Mutational analysis of a nanobody designed against a bacterial ASCH domain-containing protein

The starting design was a 122-residue nanobody that sat against its target, a bacterial ASCH domain-containing protein, with all three complementarity-determining regions (CDRs) and part of its framework. All structures and binding effects described here were inferred by computation, not observed experimentally.

Target sequence: MSVAVQPPLHKANVGSSSLKKYVLTLSKNFMSTHPKAGQPTNFFIKVQQGEKIHTIRGNYELWQKRISEINNGKAVLCIREWSGKPYRSAQTELMQLNKVGLQKIEWTPLGWFIDGVESDVRTKKLARNDGLSLEDFAAWFKGGIVMEDKYNMEPMAIIHFTDFRY

Starting nanobody: QVQLQESGGGLVQAGGSLRLSCAASGSISSNSVMGWYRQAPGKEREFVATIAYDGNPDYADSVKGRFTISRDNAKNTVYLQMNSLKPEDTAVYYCAVSQFAYAGDPSDFDYWGQGTQVTVSS

This is the structural model for those sequences.
């Protein structure tokens, strides 16, 4: 496992002092409702190694606005991790992105739709790109999957860290 | 769209108690986290407490032992019982929801309420 220390570095951006910062924090451990609760996700290293190339977040409209600002040079996306417990430890900033991809993802009784296109990309590829095994991904998002038609779940955002698109 | 409505704020003397409520409309995931944040004048918004869908809570050190967070998943409502209130607790309190929150990570909060004022007089 590589332990290449990225220096904390973002000071090199002093010329962008007026830019808005949007923080996206990678979970260090699996959430309490997950079967692996408390175990490390290793998302930080997976992003560095190019294994985790995106994340999935709620509120597509919110992220559409934020990403538009980022891609238009009005903001940057700061990817961070808490060094210990949230709010009781410092955040480590992994990187800043001034270009971020966005795709809309929806759960339906007919399956997954990405940007309105029914995807026969089963959860396997989506899970791998999110830095999770298929089993861990399914457990992480089971509430959304279970809530298909019953709850009229709002669209979510696939936030791309690379140029990959589905 | 999920909308959040806080209630229960007000004016109270130091040592008193208040109970905040926040009802969420719309669909809330069984993997959601609900929480409370506060912002005093001239200060940054700060974490107060969160609670996972299974009832597992987390608290800021400054409120631990005095505040209790709970949620009613049937009503999609989160509560904050605030006891032994201090003037330092004076702030606008915001409700927040993350549909697929990473454990204890408030930066994943997708929806925010409008806030309710809590004022603690000496």
């Amino acid at each position: 496992m590589s332990v290449a220390v990225q220096p904390p570095l973002h000071k090199a951006n002093v010329g962008s002092s007026s830019l808005k910062k949007y923080v996206l924090t990678l979970s260090k451990n699996f959430m309490s409702t997950h079967p692996k609760a408390g175990q490390p996700t290793n998302f930080f290293i997976k992003v560095q190694q190019g294994e985790k190339i995106h994340t999935i977040r709620g509120n597509y409209e919110l992220w559409q606005k934020r990403i538009s600002e980022i891609n238009n040079g009005k903001a940057v996306l700061c990817i961070r991790e808490w060094s210990g417990k949230p709010y009781r430890s410092a955040q480590t900033e992994l990187m800043q992105l001034n270009k971020v991809g966005l795709q809309k993802i929806e759960w339906t009784p007919l399956g997954w739709f990405i940007d309105g296109v029914e995807s026969d990309v089963r959860t396997k590829k989506l899970a791998r790109n999110d830095g999770l095994s298929l089993e861990d991904f399914a457990a992480w998002f089971k509430g959304g999957i279970v809530m298909e038609d019953k709850y009229n779940m709002e669209p979510m955002a696939i936030i791309h860290f690379t140029d990959f698109r589905y | 769209q999920v909308q959040l409505q806080e209630s229960g704020g007000g004016l109270v003397q130091a040592g008193g108690s208040l109970r905040l409520s926040c009802a969420a409309s719309g669909s809330i995931s069984s993997n959601s986290v609900m929480g409370w944040y506060r912002q005093a004048p001239g200060k940054e918004r700060e974490f107060v407490a969160t609670i996972a869908y299974d009832g597992n809570p987390d608290y800021a050190d400054s409120v631990k032992g005095r505040f209790t967070i709970s949620r009613d998943n049937a009503k999609n409502t989160v509560y904050l019982q605030m006891n032994s209130l201090k003037p330092e607790d004076t702030a606008v309190y915001y409700c927040a929801v993350s549909q697929f929150a990473y454990a204890g990570d408030p930066s994943d909060f997708d929806y925010w309420g409008q806030g309710t004022q809590v004022t603690v007089s000496s």

Residues were numbered sequentially along each chain, not by an antibody scheme. In CDR3, Phe100 lay against target Phe141, Gly144 and Met156, while Asp108 paired with target Arg57. CDR1 Asn31 and CDR2 Asp54 hydrogen-bonded to target Thr33 and Ser32, respectively. Framework Tyr37 and Phe47 met target Tyr87, and the binder's N-terminus reached target Glu154.

1. The first variant combined Tyr102His and Ser107Arg in CDR3. Tyr102 had rested against target Arg57 and Trp140, while Ser107 grazed target Val23 and Leu24. Predicted binding was reduced, and the starting design remained the incumbent, or best design so far. His102 kept the Arg57 contact but lost Trp140, and Arg107 met Val23 close to target Arg80. Either lost aromatic packing or charge repulsion could have been responsible.

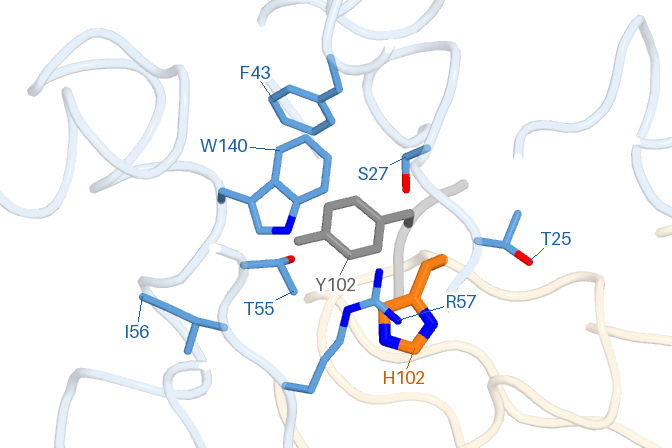
Tyr102His near target Arg57 and Trp140, with the old side chain gray, the new one orange and target residues blue. Throughout, dashed lines are the polar contacts of just the one model drawn; the text counts only contacts that most of the models share.

2. Ala101Pro and Asp108Thr replaced a CDR3 alanine that brushed target Met31 and the aspartate paired with target Arg57. The modelled interaction became much weaker, and no reliable pose emerged. Threonine cannot form the salt bridge and proline restricts the backbone, so either may have unsettled the loop.

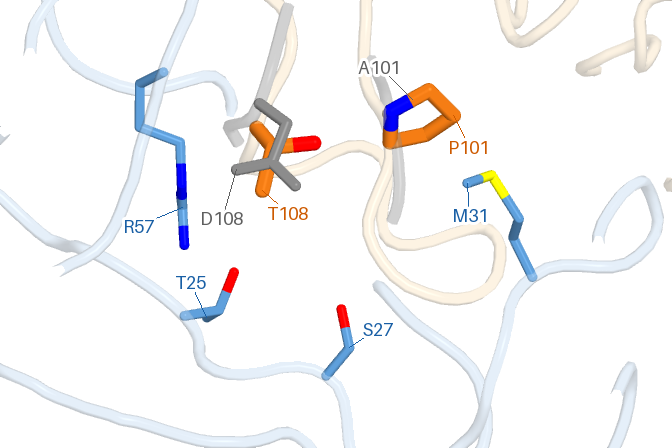
Asp108Thr and Ala101Pro, with target Thr25, Ser27, Met31 and Arg57.

3. Ala103Gly removed a CDR3 methyl group in marginal contact with target Pro86. Predicted binding improved, and this variant became the incumbent. Gly103 itself only skimmed target Thr25. Elsewhere, binder Ser30 gained a hydrogen bond to the target Gly143 backbone, and binder Ser27 left target Tyr151. These contacts hardly explained the gain, although glycine's backbone freedom may have let the loop settle differently.

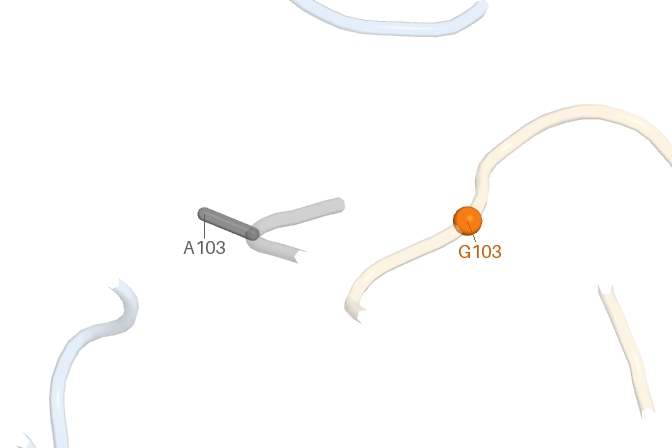
Ala103Gly, with the previous binder superimposed on the new pose.

4. Ser27Leu in CDR1 was paired with Asp110His in CDR3. In the incumbent, the serine touched target Asn152, while the aspartate lay against target Gly58 and bonded through its backbone to target Asn59. Predicted binding fell sharply. The binder could not be placed with confidence, leaving the contribution of each larger side chain unresolved.

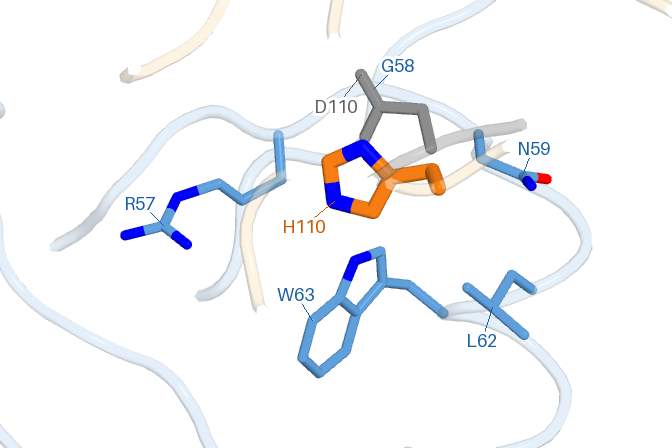
Asp110His beside target Arg57, Gly58 and Asn59.

5. Ile28Leu changed a CDR1 residue without consistent target contact, and Tyr102Asp replaced a ring that now only grazed target Ser27. The modelled interaction weakened. Leu28 likewise found no steady partner, and Asp102 hydrogen-bonded to target Ser27, but CDR1 lost its contacts with target Asn152 and Gly143. The cost may have come from reshaping CDR1 or from exchanging a ring for a charge.

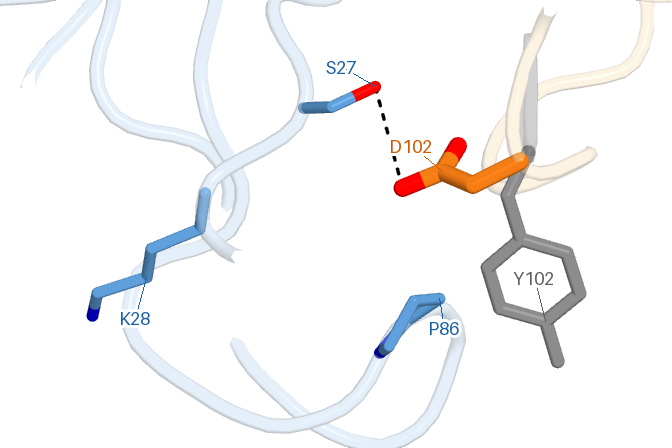
Tyr102Asp with target Ser27, Lys28 and Pro86.

6. Tyr53Arg altered a CDR2 residue that lightly contacted target Thr33. A large reduction in predicted binding followed. Arg53 had no stable target contact, the pose shifted, and binder Asn31 lost its hold on target Met31 and Thr33. The tyrosine may therefore have supported the neighbouring loop despite contributing little directly.

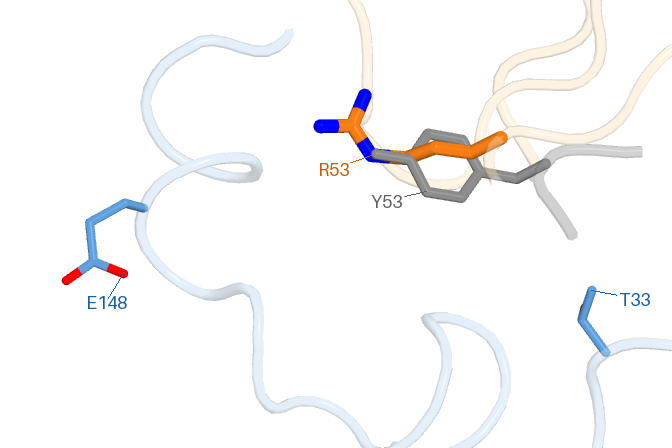
Tyr53Arg with target Thr33 and Glu148.

7. Asp105Arg and Tyr111Phe were introduced together in CDR3. Asp105 had touched target Val23 and made a backbone hydrogen bond to target Tyr87; Tyr111 had rested on target Asn59 and bonded to target Glu154. The modelled interaction was far weaker, with no dependable pose. Charge reversal and loss of the tyrosine hydroxyl were both plausible causes.

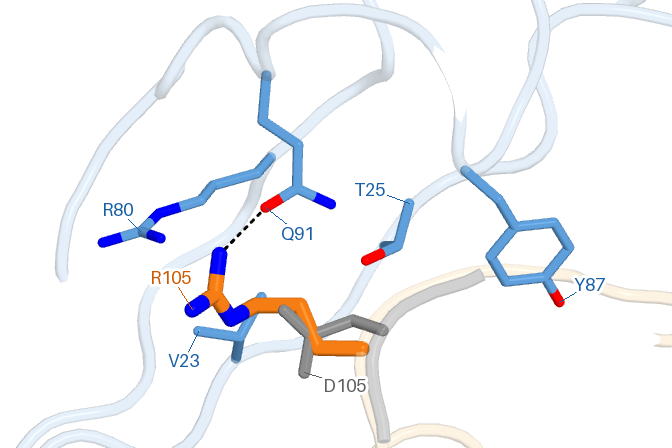
Asp105Arg among target Val23, Thr25, Arg80, Tyr87 and Gln91.

8. Asp108Phe replaced the CDR3 carboxylate that paired with target Arg57 and hydrogen-bonded to the side chain and backbone of target Thr25. Predicted binding was greatly reduced, and no convincing complex was obtained. A phenyl ring can supply neither the charge nor the hydrogen bonds, which probably explained the loss.

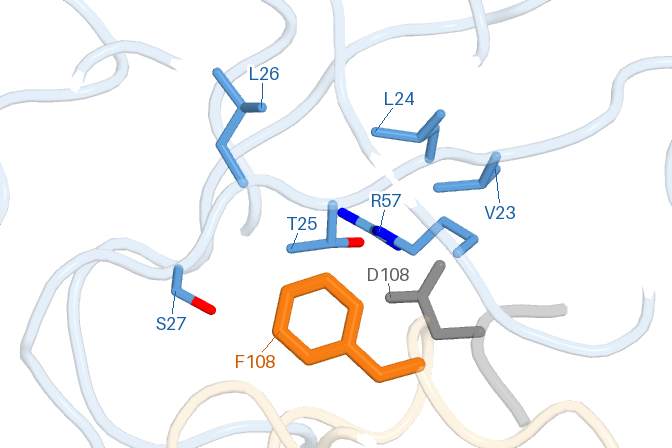
Asp108Phe near target Val23, Thr25 and Arg57.

9. Asp110Tyr changed, on its own, the CDR3 residue lying against target Gly58 and Asn59. The modelled interaction weakened markedly, and the binder's placement became uncertain. As with the earlier histidine, a ring may have been too bulky so near the target backbone, or the negative charge may have mattered.

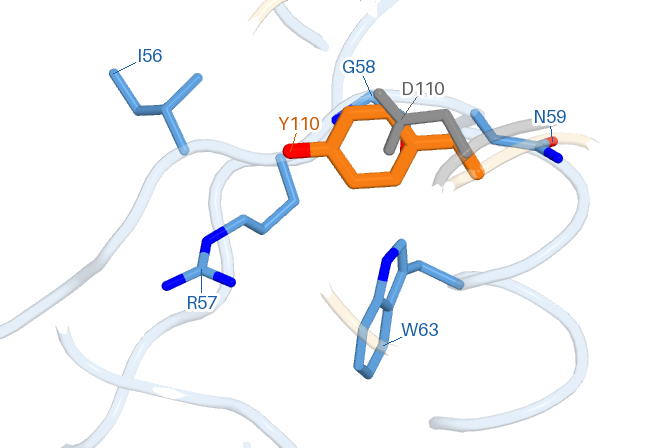
Asp110Tyr beside target Gly58, Asn59 and Trp63.

10. Phe100Met and Ser107Phe both fell in CDR3. Phe100 had nestled among target Trp140, Phe141, Gly144 and Met156, while Ser107 hydrogen-bonded to the target Val23 backbone and, through its own backbone, to target Arg66. Predicted binding dropped steeply. In a shifted pose, Met100 scarcely reached Trp140, and Phe107 lay against target Pro86 and Tyr87. Both original attachments had been lost, and either loss could have contributed.

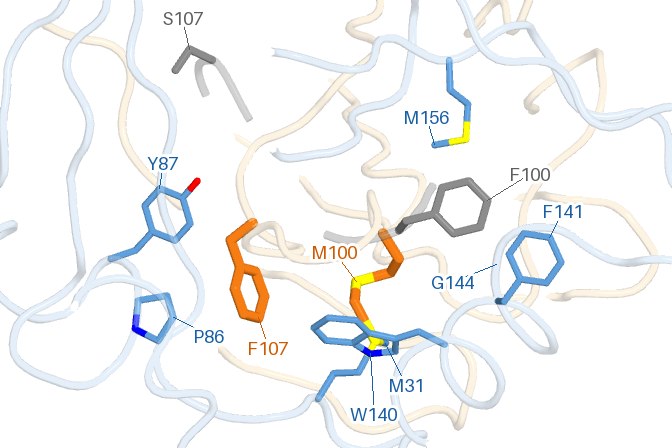
Phe100Met and Ser107Phe, with target Pro86, Tyr87, Trp140 and Phe141.

11. Ser107Tyr replaced only the serine that engaged target Val23 and Arg66. The result was a weaker modelled interaction. Like the phenylalanine before it, Tyr107 moved to target Pro86 and made a backbone hydrogen bond to target Tyr87, suggesting that the site beside Val23 did not accommodate a ring.

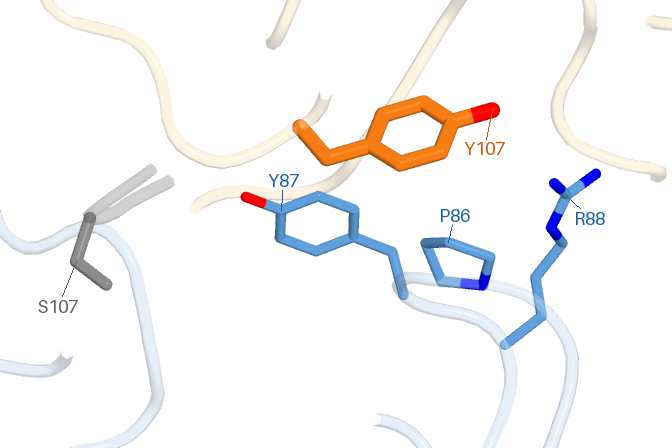
Ser107Tyr near target Pro86, Tyr87 and Arg88, with the previous binder superimposed on the new pose.

12. Pro106Leu exchanged a CDR3 proline that had only glancing contact with target Tyr87. The modelled interaction grew stronger, and the mutation joined Ala103Gly in the incumbent. The Leu106 backbone hydrogen-bonded to Tyr87, and the backbones of binder Tyr102 and Gly103 bonded to target Ser27 and Thr25, respectively, although binder Ser30, Tyr37 and Gly104 lost hydrogen bonds. Removing proline frees a backbone amide and relaxes the loop, which may have mattered more than the leucine side chain.

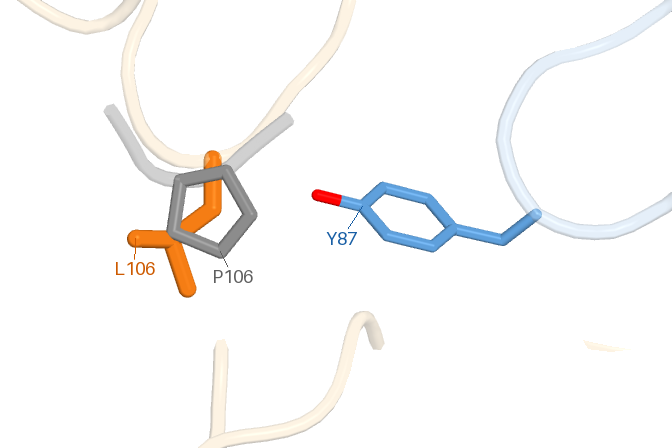
Pro106Leu beside target Tyr87.

13. Asp108Leu substituted a similarly sized, nonpolar side chain for the aspartate that still engaged target Thr25 and Arg57. Predicted binding was much reduced, and no pose could be trusted. Alongside the threonine and phenylalanine variants, this pointed to a need for the carboxylate rather than merely a suitable size.

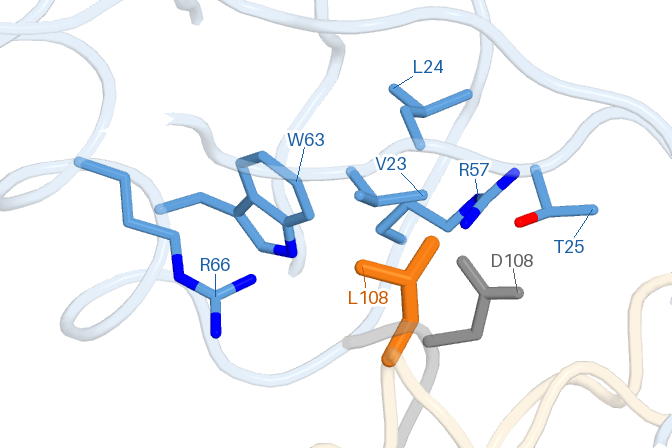
Asp108Leu with target Thr25, Arg57, Trp63 and Arg66.

14. Asp105Ser and Ser107Asp moved a negative charge along CDR3. Asp105 had contacted target Val23, Thr25 and Gln91, and Ser107 still engaged target Val23 and Arg66. Predicted binding was improved, and both mutations were carried forward. Ser105 hydrogen-bonded to target Thr25, Trp82 and Gln91. Asp107 preserved the former serine's bonds while adding contact with target Tyr22 and a salt bridge to Arg66. The charge seemed better placed, although neither mutation could be credited alone.

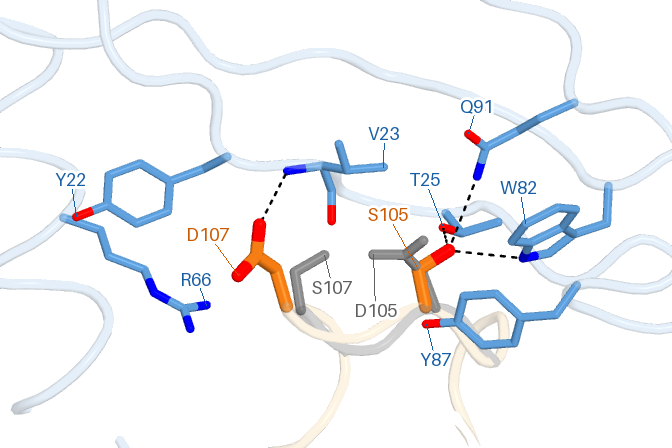
Ser107Asp and Asp105Ser among target Tyr22, Val23, Thr25, Arg66, Trp82 and Gln91.

15. Tyr59Arg and Asp107Gly altered a CDR2 residue whose backbone bonded to target Arg88 and the aspartate now paired with target Arg66. The modelled interaction became far weaker. Both positions kept their backbone bonds to these arginines, but Gly107 lacked the salt bridge and the contacts with target Tyr22 and Val23. That loss was a likely contributor, though added positive charge near Arg88 could also have been costly.

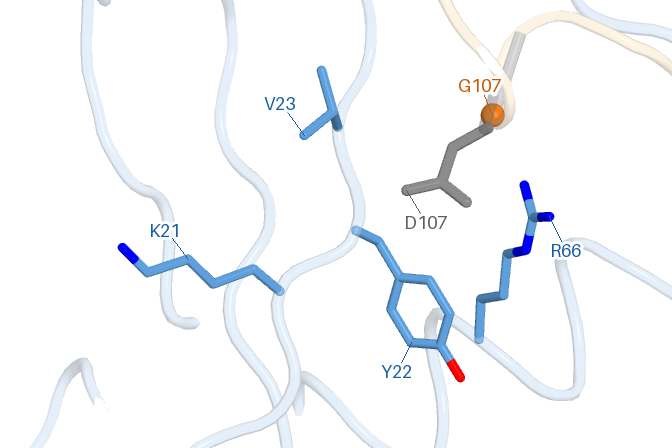
Asp107Gly with target Lys21, Tyr22, Val23 and Arg66.

16. Asp58Glu lengthened the CDR2 side chain that formed a salt bridge with target Arg88. This reduced predicted binding. Glu58 lay against target Tyr87 instead of pairing with Arg88, which now sat near the like charge of binder Lys64. Binder Tyr37 and Leu106 also lost their contacts with Tyr87. The extra methylene apparently misplaced an otherwise suitable charge.

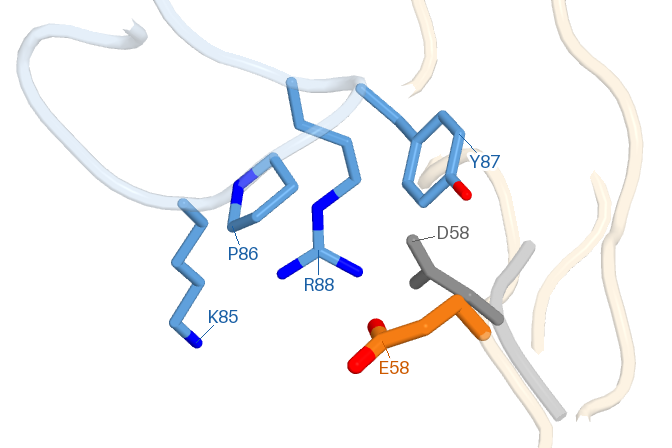
Asp58Glu near target Pro86, Tyr87 and Arg88.

The best design overall was variant 14, carrying Ala103Gly, Asp105Ser, Pro106Leu and Ser107Asp. Its predicted binding was greatly improved over the starting design, and its interface was modelled with confidence.

Final nanobody: QVQLQESGGGLVQAGGSLRLSCAASGSISSNSVMGWYRQAPGKEREFVATIAYDGNPDYADSVKGRFTISRDNAKNTVYLQMNSLKPEDTAVYYCAVSQFAYGGSLDDFDYWGQGTQVTVSS

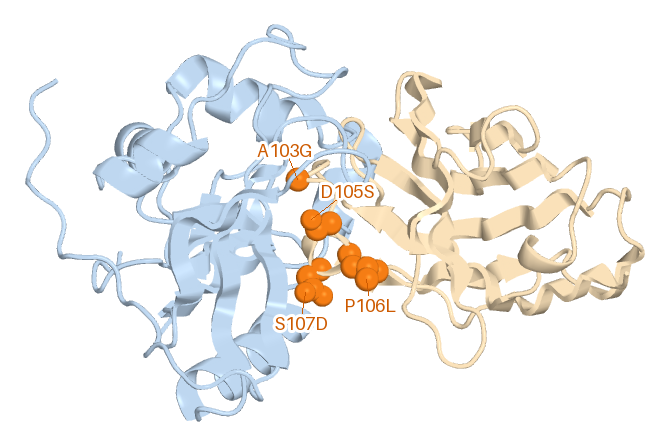
The final complex, with the target pale blue, the binder pale orange and side chains that differ from the start shown as orange spheres.

Taken together, the predictions favored short acidic side chains facing the target's arginines: binder Asp108 at Arg57, Asp58 at Arg88 and, on evidence from paired mutations, Asp107 at Arg66. They also favored a less constrained CDR3, with glycine at 103 and leucine rather than proline at 106, accompanied by a small hydroxyl side chain at 105 near target Thr25, Trp82 and Gln91. Aromatic binder residues Phe100 and Tyr102 covered the region of target Trp140, Phe141 and Met156, although neither was mutated alone. Binder Asp110, against target Gly58, and binder Tyr53 were best retained. The predictions disfavored removing the charge at binder position 108, lengthening the acid at 58, or placing rings at 107 or 110, and every variant that added an arginine had a weaker modelled interaction.